The target is the Cro protein from Ruthgordonvirinae.

Target sequence: MQHGKPAILRVNQDAVRQGMKRKRIPNFDVLAERLSVSRATIYRTVTGSDTPNPAVLAGLHLWLGIPWTRLLVAEDPNVDTASERLAS

Starting minibinder sequence: SLNLSPKEMRQAEIIADMVVRTMGYMKNGRLTPEARDFIEEQRKEDPALYQAGRFMVDNGYLVFEDEQ

Folding the sequences together gives this model.
């Protein structure tokens, strides 16, 4: 049972762009075709405008060959990001 | 084994939980037997994910359906 804030998942945009380059996918139009979603959905997911859709995430992982721990950035709200800011 | 900081380990655990749900390795709140092979595959492909998955299984945070 979860009563605290859920973890925040965001897509690592640099990882996606590197994967696209490695797989010779020139733009989000082609990527969207491969994942069978709209270009707008890809754009919003990768840039952090939408909550990540699990199916889109799986597609990014599979089509771009990106390890999950490189594709995603997760923050636990109970682990204060202030410590990260000081460490960076 | 990797030298993951506590934060890196927690991040990998959150991701592991999402991944097993996304890839269809979760059924009725428990891991399917197929998840064993998936986790082992991560030893080479994604060591951080492997370490997090192993930890969660070893400590009961993720439980296989055939180990009821």

All structures and binding changes described here are computational predictions, not experimental observations.

Carrying E45V+L49V, the binder is predicted to bind less well than the starting sequence, which serves as the first parent. The binder's Leu49, in helix 3, packs against target Trp68 and Thr69, while its Glu45, in helix 2, only grazes target Pro67. The variant cannot be placed reliably on the target, so its contacts are unknown. A shorter side chain at 49 may fall short of Trp68, but either substitution could be responsible.

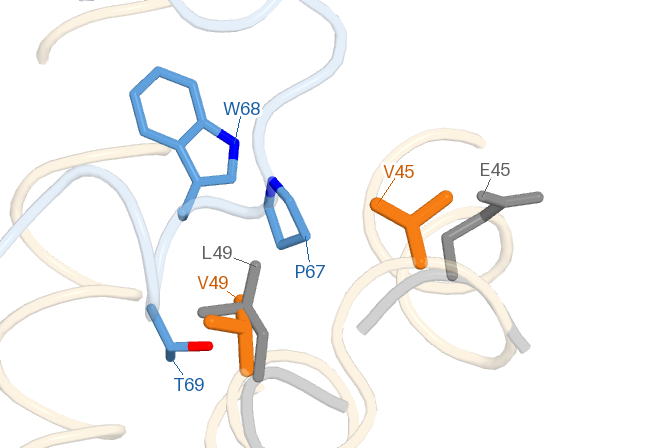
E45V+L49V beside target Pro67, Trp68 and Thr69, with old side chains in gray, new ones in orange and target residues in blue. The close-ups each come from a single predicted structure, whose polar contacts are dashed; a bond that most other predictions lack is treated as absent in the text.

In the D46V+A48N variant, predicted recognition of the target is far poorer than in the parent sequence. Asp46, in a binder loop, lies against target Pro67 and Thr69 and hydrogen-bonds to the backbone of Trp68 and Thr69, as well as to the Thr69 side chain. Ala48, in helix 3, just brushes Thr69. No dependable complex emerges. Valine's side chain cannot form hydrogen bonds, which makes it the likelier cause, although Asn48 may contribute.

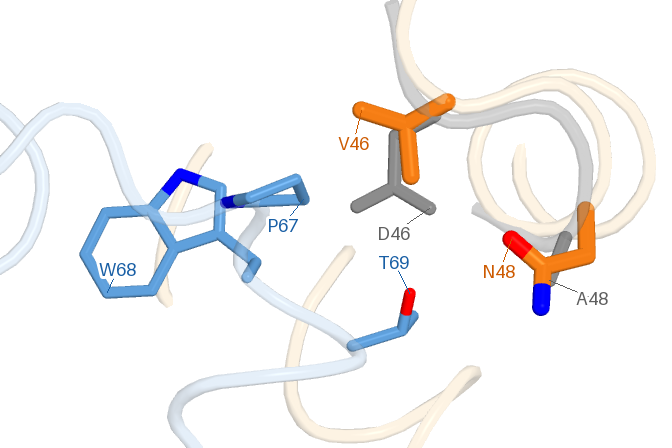
D46V+A48N near target Pro67, Trp68 and Thr69.

With Q11M, predicted binding drops sharply. Gln11, in the binder's helix 1, rests on target Ala74 and hydrogen-bonds to its backbone. Methionine is similar in size but lacks the amide, and the variant's placement is uncertain. Filling the space is apparently not enough beside this target strand.

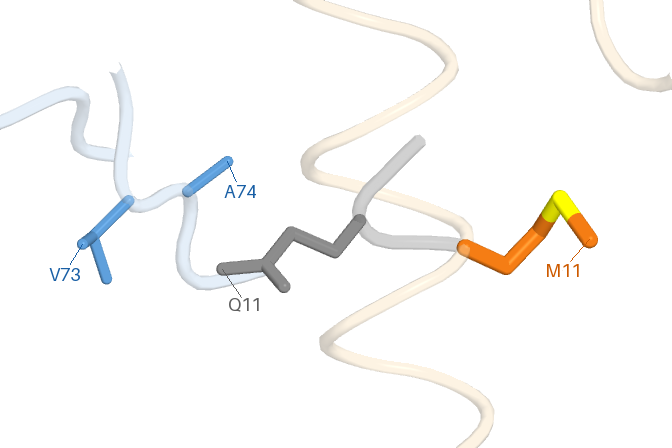
Q11M near target Val73 and Ala74.

Carrying Q11A+T22M, the binder is expected to be greatly impaired in binding. Alanine removes the amide that reaches target Ala74, and methionine puts a long side chain where Thr22, also in helix 1, fits against target Pro54 and Ala58. The model finds no convincing arrangement, and a lost hydrogen bond, crowding or both could explain the result.

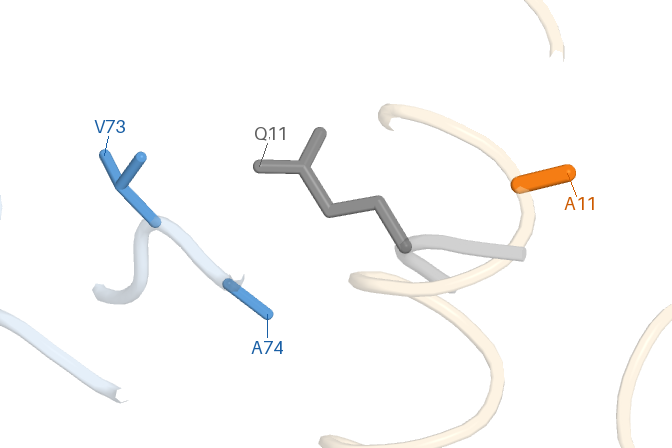
The Q11A substitution of this variant, near target Val73 and Ala74.

In the M18L+E45R variant, modelled recognition is poorer than in the parent sequence. Met18 projects from the binder's helix 1 into a hydrophobic patch formed by target Leu9, Leu57, Trp68 and Leu72. Leucine is also nonpolar, but shorter and branched, so it may fit less well. Arg45 meanwhile reverses a charge at the interface edge near target Pro67. The new contacts are unresolved, and the two effects cannot be separated.

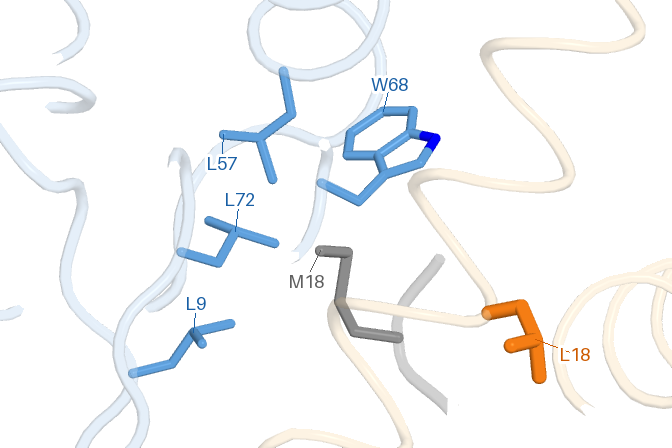
The M18L substitution of this variant, among target Leu9, Leu57, Trp68 and Leu72.

For L49V alone, predicted binding goes down. The complex is again poorly defined, this time with the binder's Glu45 intact, so shortening Leu49 is sufficient to cause a loss. Leucine's extra reach probably matters for packing on target Trp68 and Thr69, and valine is also less favorable in a helix.

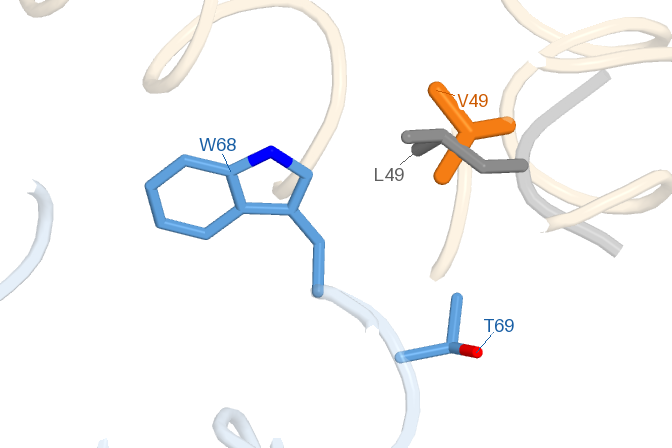
L49V beside target Trp68 and Thr69.

Carrying R10H+I15W, the binder has much weaker predicted binding than the parent sequence. In helix 1, Arg10 forms a salt bridge with target Asp76, and Ile15 nestles against target Trp68, Thr69 and Leu72. Histidine is shorter than arginine and mostly uncharged, while tryptophan may be too large for the space isoleucine fills. Either could account for the failure to find a well-defined complex.

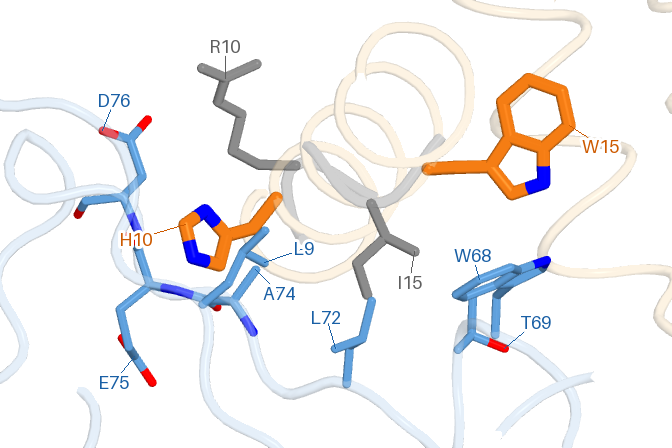
R10H+I15W with target residues including Trp68, Thr69, Leu72 and Asp76.

In the K7E+Q11V variant, computed recognition is far poorer. The binder's Lys7, in helix 1, has no persistent target contact, whereas Gln11 supplies the hydrogen bond to target Ala74. Valine cannot replace that bond, and Glu7 brings negative charge toward an acidic stretch of the target. Both are plausible penalties, though the variant's position is too uncertain to confirm either.

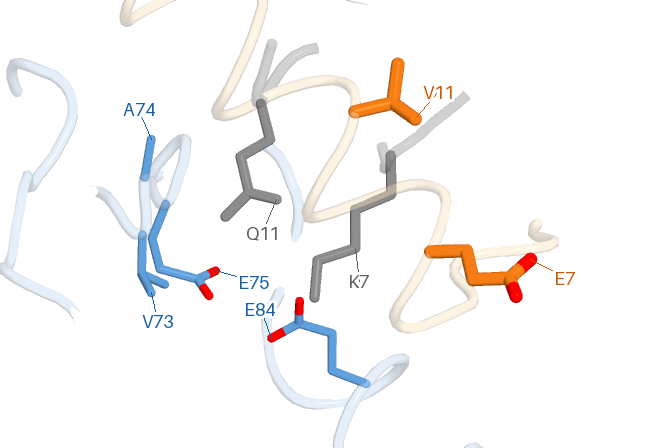
K7E+Q11V near target Val73, Ala74, Glu75 and Glu84.

With E34A, predicted binding rises greatly, and this variant becomes the parent sequence. Position 34 lies in the binder's helix 2 and makes no lasting target contact as either glutamate or alanine, so direct contacts do not explain the gain. Alanine may stabilize the helix, or removing a charge may help indirectly. In the new parent's model, binder Phe38 packs on target Trp68 and Lys7 lightly touches Asp80. Binder Met18 now packs only on Leu9, and Thr22 only on Pro54.

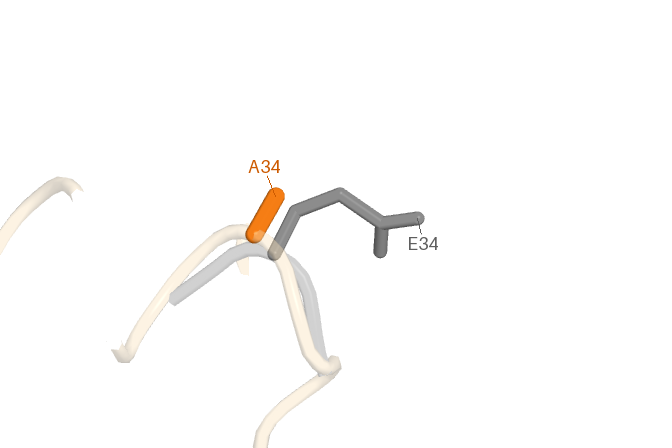
E34A, with no target residue close enough to be drawn.

Carrying K7R+T22L, the binder is predicted to be severely impaired relative to this new parent sequence. Arginine preserves the positive charge near target Asp80, while leucine replaces the small, polar Thr22 against target Pro54 with a bulkier hydrocarbon. No trustworthy binding geometry results. Leucine is the more drastic change chemically, but this pair alone cannot identify the cause.

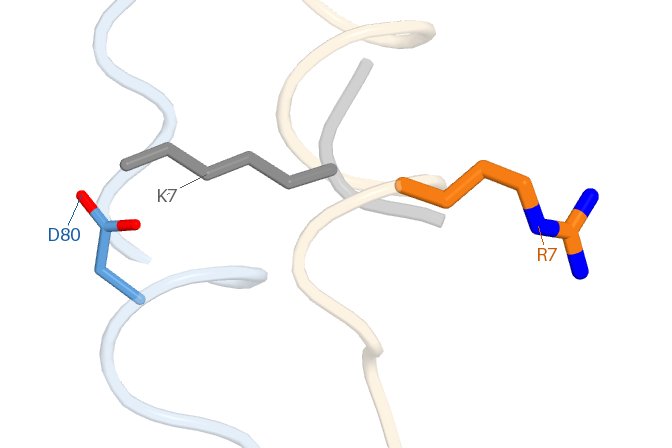
The K7R substitution of this variant, near target Asp80.

In the K7R+A48V variant, predicted recognition is much poorer than in the parent sequence. Here the complex is well defined: binder Arg7 hydrogen-bonds to the backbone of target Asp80, and Val48 packs on target Thr69, which alanine only skimmed. These closer contacts do not explain the loss. Valine's low helix propensity may play a part, and added contacts evidently need not make a better design.

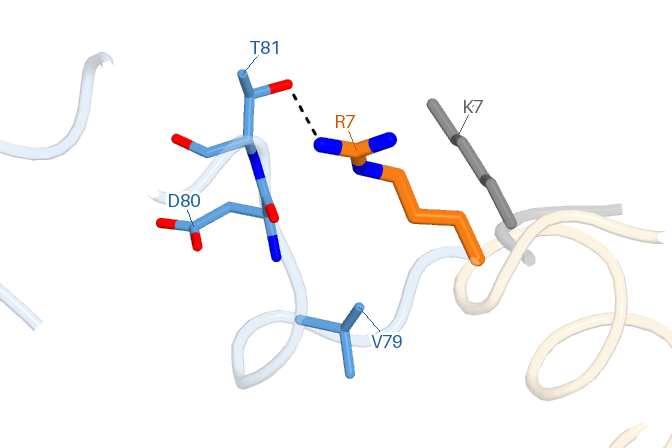
The K7R substitution of this variant, beside target Val79, Asp80 and Thr81.

For T22L alone, modelled binding falls steeply, and the binder no longer has a clear position on the target. This substitution could therefore account for the K7R+T22L result without any penalty from arginine. Both leucine and methionine at binder position 22 appear in losing variants, suggesting that there is little room against target Pro54 or that the threonine hydroxyl is useful.

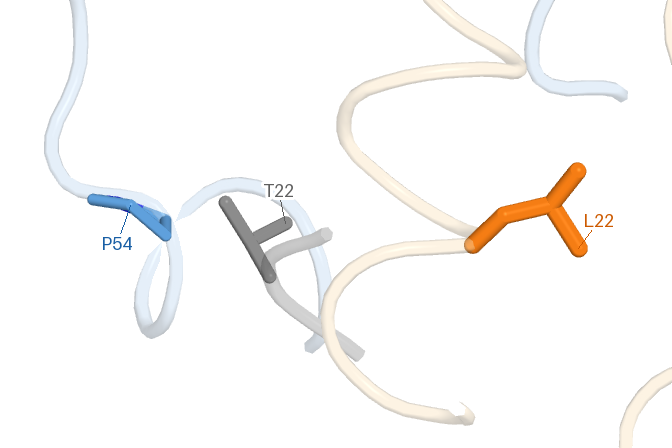
T22L beside target Pro54.

Carrying K7L+R10Y, the binder is expected to bind far less well than the parent sequence. The pair removes two positive charges from helix 1, one near target Asp80 and one paired with target Asp76. Neither leucine nor tyrosine can form a salt bridge, and the resulting complex is uncertain. As with R10H+I15W, the loss is consistent with a need for Arg10 but does not isolate it.

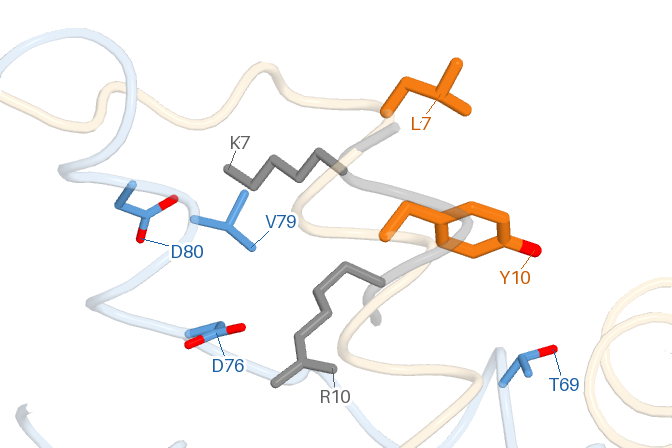
K7L+R10Y near target Thr69, Asp76, Val79 and Asp80.

In the Q11A variant, computed recognition is far below that of the parent sequence, with no reliable placement of the binder. Methionine and alanine have now each caused a large loss alone at binder position 11, and valine has accompanied another. They differ in size, but all lack the amide, which points to the hydrogen bond with the target's Ala74 backbone as the important feature.

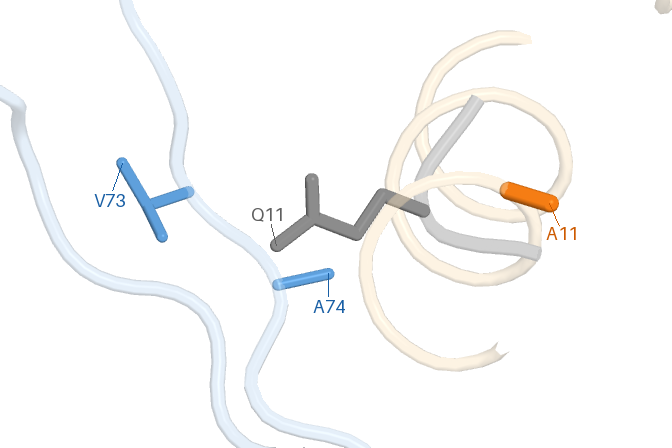
Q11A near target Val73 and Ala74.

With F38L, predicted binding declines greatly. Phe38, in the binder's helix 2, packs on target Trp68. Leucine keeps the hydrophobic character but gives up the broad, flat ring, and the variant's contacts cannot be established. The ring may be needed to cover the tryptophan, to support the binder's own fold, or both.

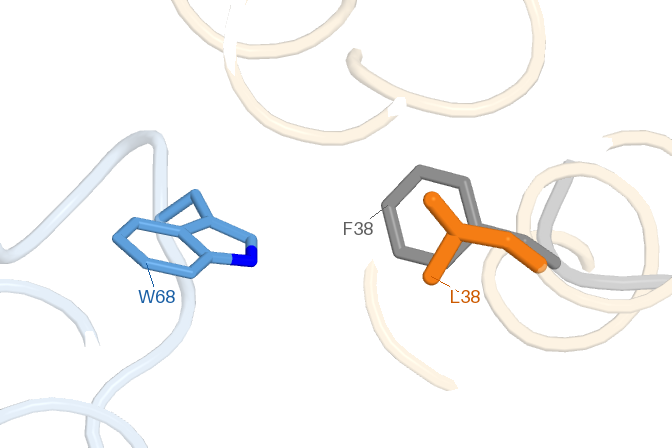
F38L beside target Trp68.

Carrying I15S+A48E, the binder is greatly impaired in modelled binding. Serine removes most of the nonpolar surface that Ile15 presents to target Trp68, Thr69 and Leu72, while glutamate introduces a charge at the binder's rim beside Thr69. The model does not settle on a complex. Lost hydrophobic packing is a reasonable explanation, although Glu48 may share responsibility.

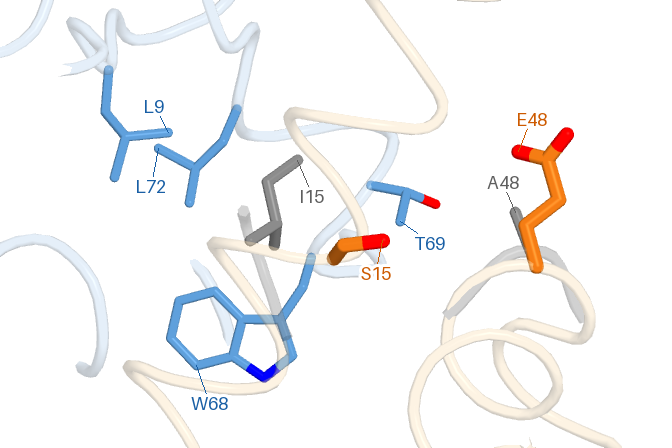
I15S+A48E near target Leu9, Trp68, Thr69 and Leu72.

In the K7R+M18Y variant, predicted recognition is greatly improved, and both substitutions pass into the parent sequence. Binder Arg7 forms a salt bridge with target Asp80, which lysine scarcely reached. Tyr18 packs on target Leu9, Leu57 and Leu72, where the parent's methionine engaged only Leu9. The rigid ring probably fills this hydrophobic patch more fully. Arg7 has also appeared in two losing variants, so it does not guarantee a gain, but Tyr18 is never tested alone and the credit stays with the pair.

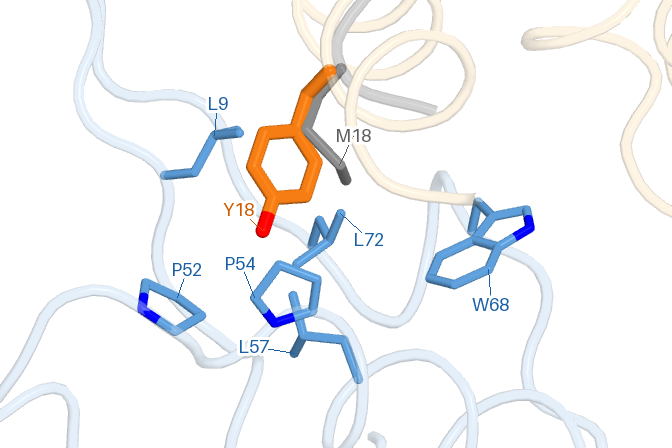
The M18Y substitution of this variant, among target residues including Leu9, Leu57, Trp68 and Leu72.

With R7E+F38S, predicted binding drops far below that of the parent sequence. Glutamate at binder position 7 replaces the salt bridge to target Asp80 with a likely repulsion, and serine at 38 removes the ring that packs on target Trp68. No credible arrangement is found. Since even leucine is poorly tolerated at 38, serine might suffice for the loss, leaving the cost of the charge reversal unknown.

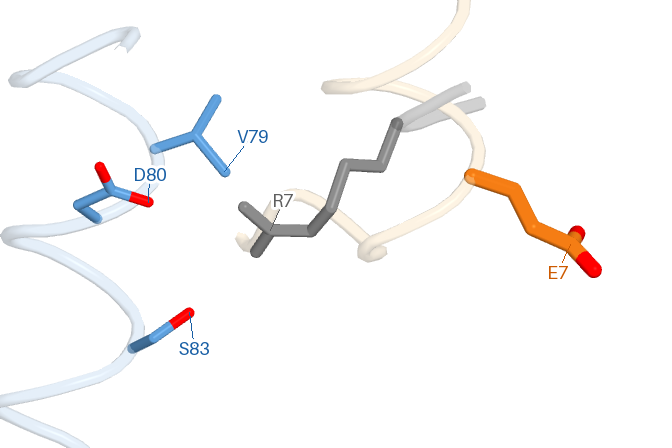
The R7E substitution of this variant, near target Val79, Asp80 and Ser83.

The best design overall is K7R+M18Y+E34A, which has a confidently modelled interface and is predicted to bind far better than the starting sequence.

Final sequence: SLNLSPREMRQAEIIADYVVRTMGYMKNGRLTPAARDFIEEQRKEDPALYQAGRFMVDNGYLVFEDEQ

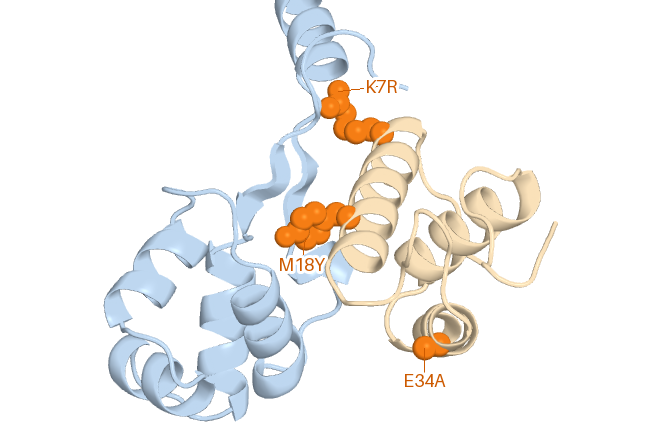
The whole final complex, with the target in pale blue, the binder in pale orange and the side chains that differ from the start as orange spheres.

The predictions favor a binder that covers the target's hydrophobic surface with closely fitted side chains, mostly from helix 1. Binder Ile15, Val19, Met23, Phe38 and Leu49 gather around target Trp68, Tyr18 lies on the target's three leucines at 9, 57 and 72, and Ile14 packs on target Ala7 and Ala74. Shape appears to matter as much as hydrophobicity: the favored residues are an aromatic ring at 38, leucine rather than valine at 49, and threonine rather than leucine at 22 against target Pro54.

Around this core, the predictions favor specific polar partners. Binder Gln11 supplies an amide for the target's Ala74 backbone, and Asp46 hydrogen-bonds to target Trp68 and Thr69. Arginines at 7 and 10 pair with target Asp80 and Asp76, respectively. Away from the contact surface, alanine is preferred to glutamate at 34.

The clearest things to avoid are a nonpolar residue at binder position 11, extra bulk at 22, and smaller side chains at 38 or 49. On the weaker evidence of paired substitutions, the predictions also discourage losing the charges at 7, 10 or 46, making 15 much larger or small and polar, and enlarging Ala48.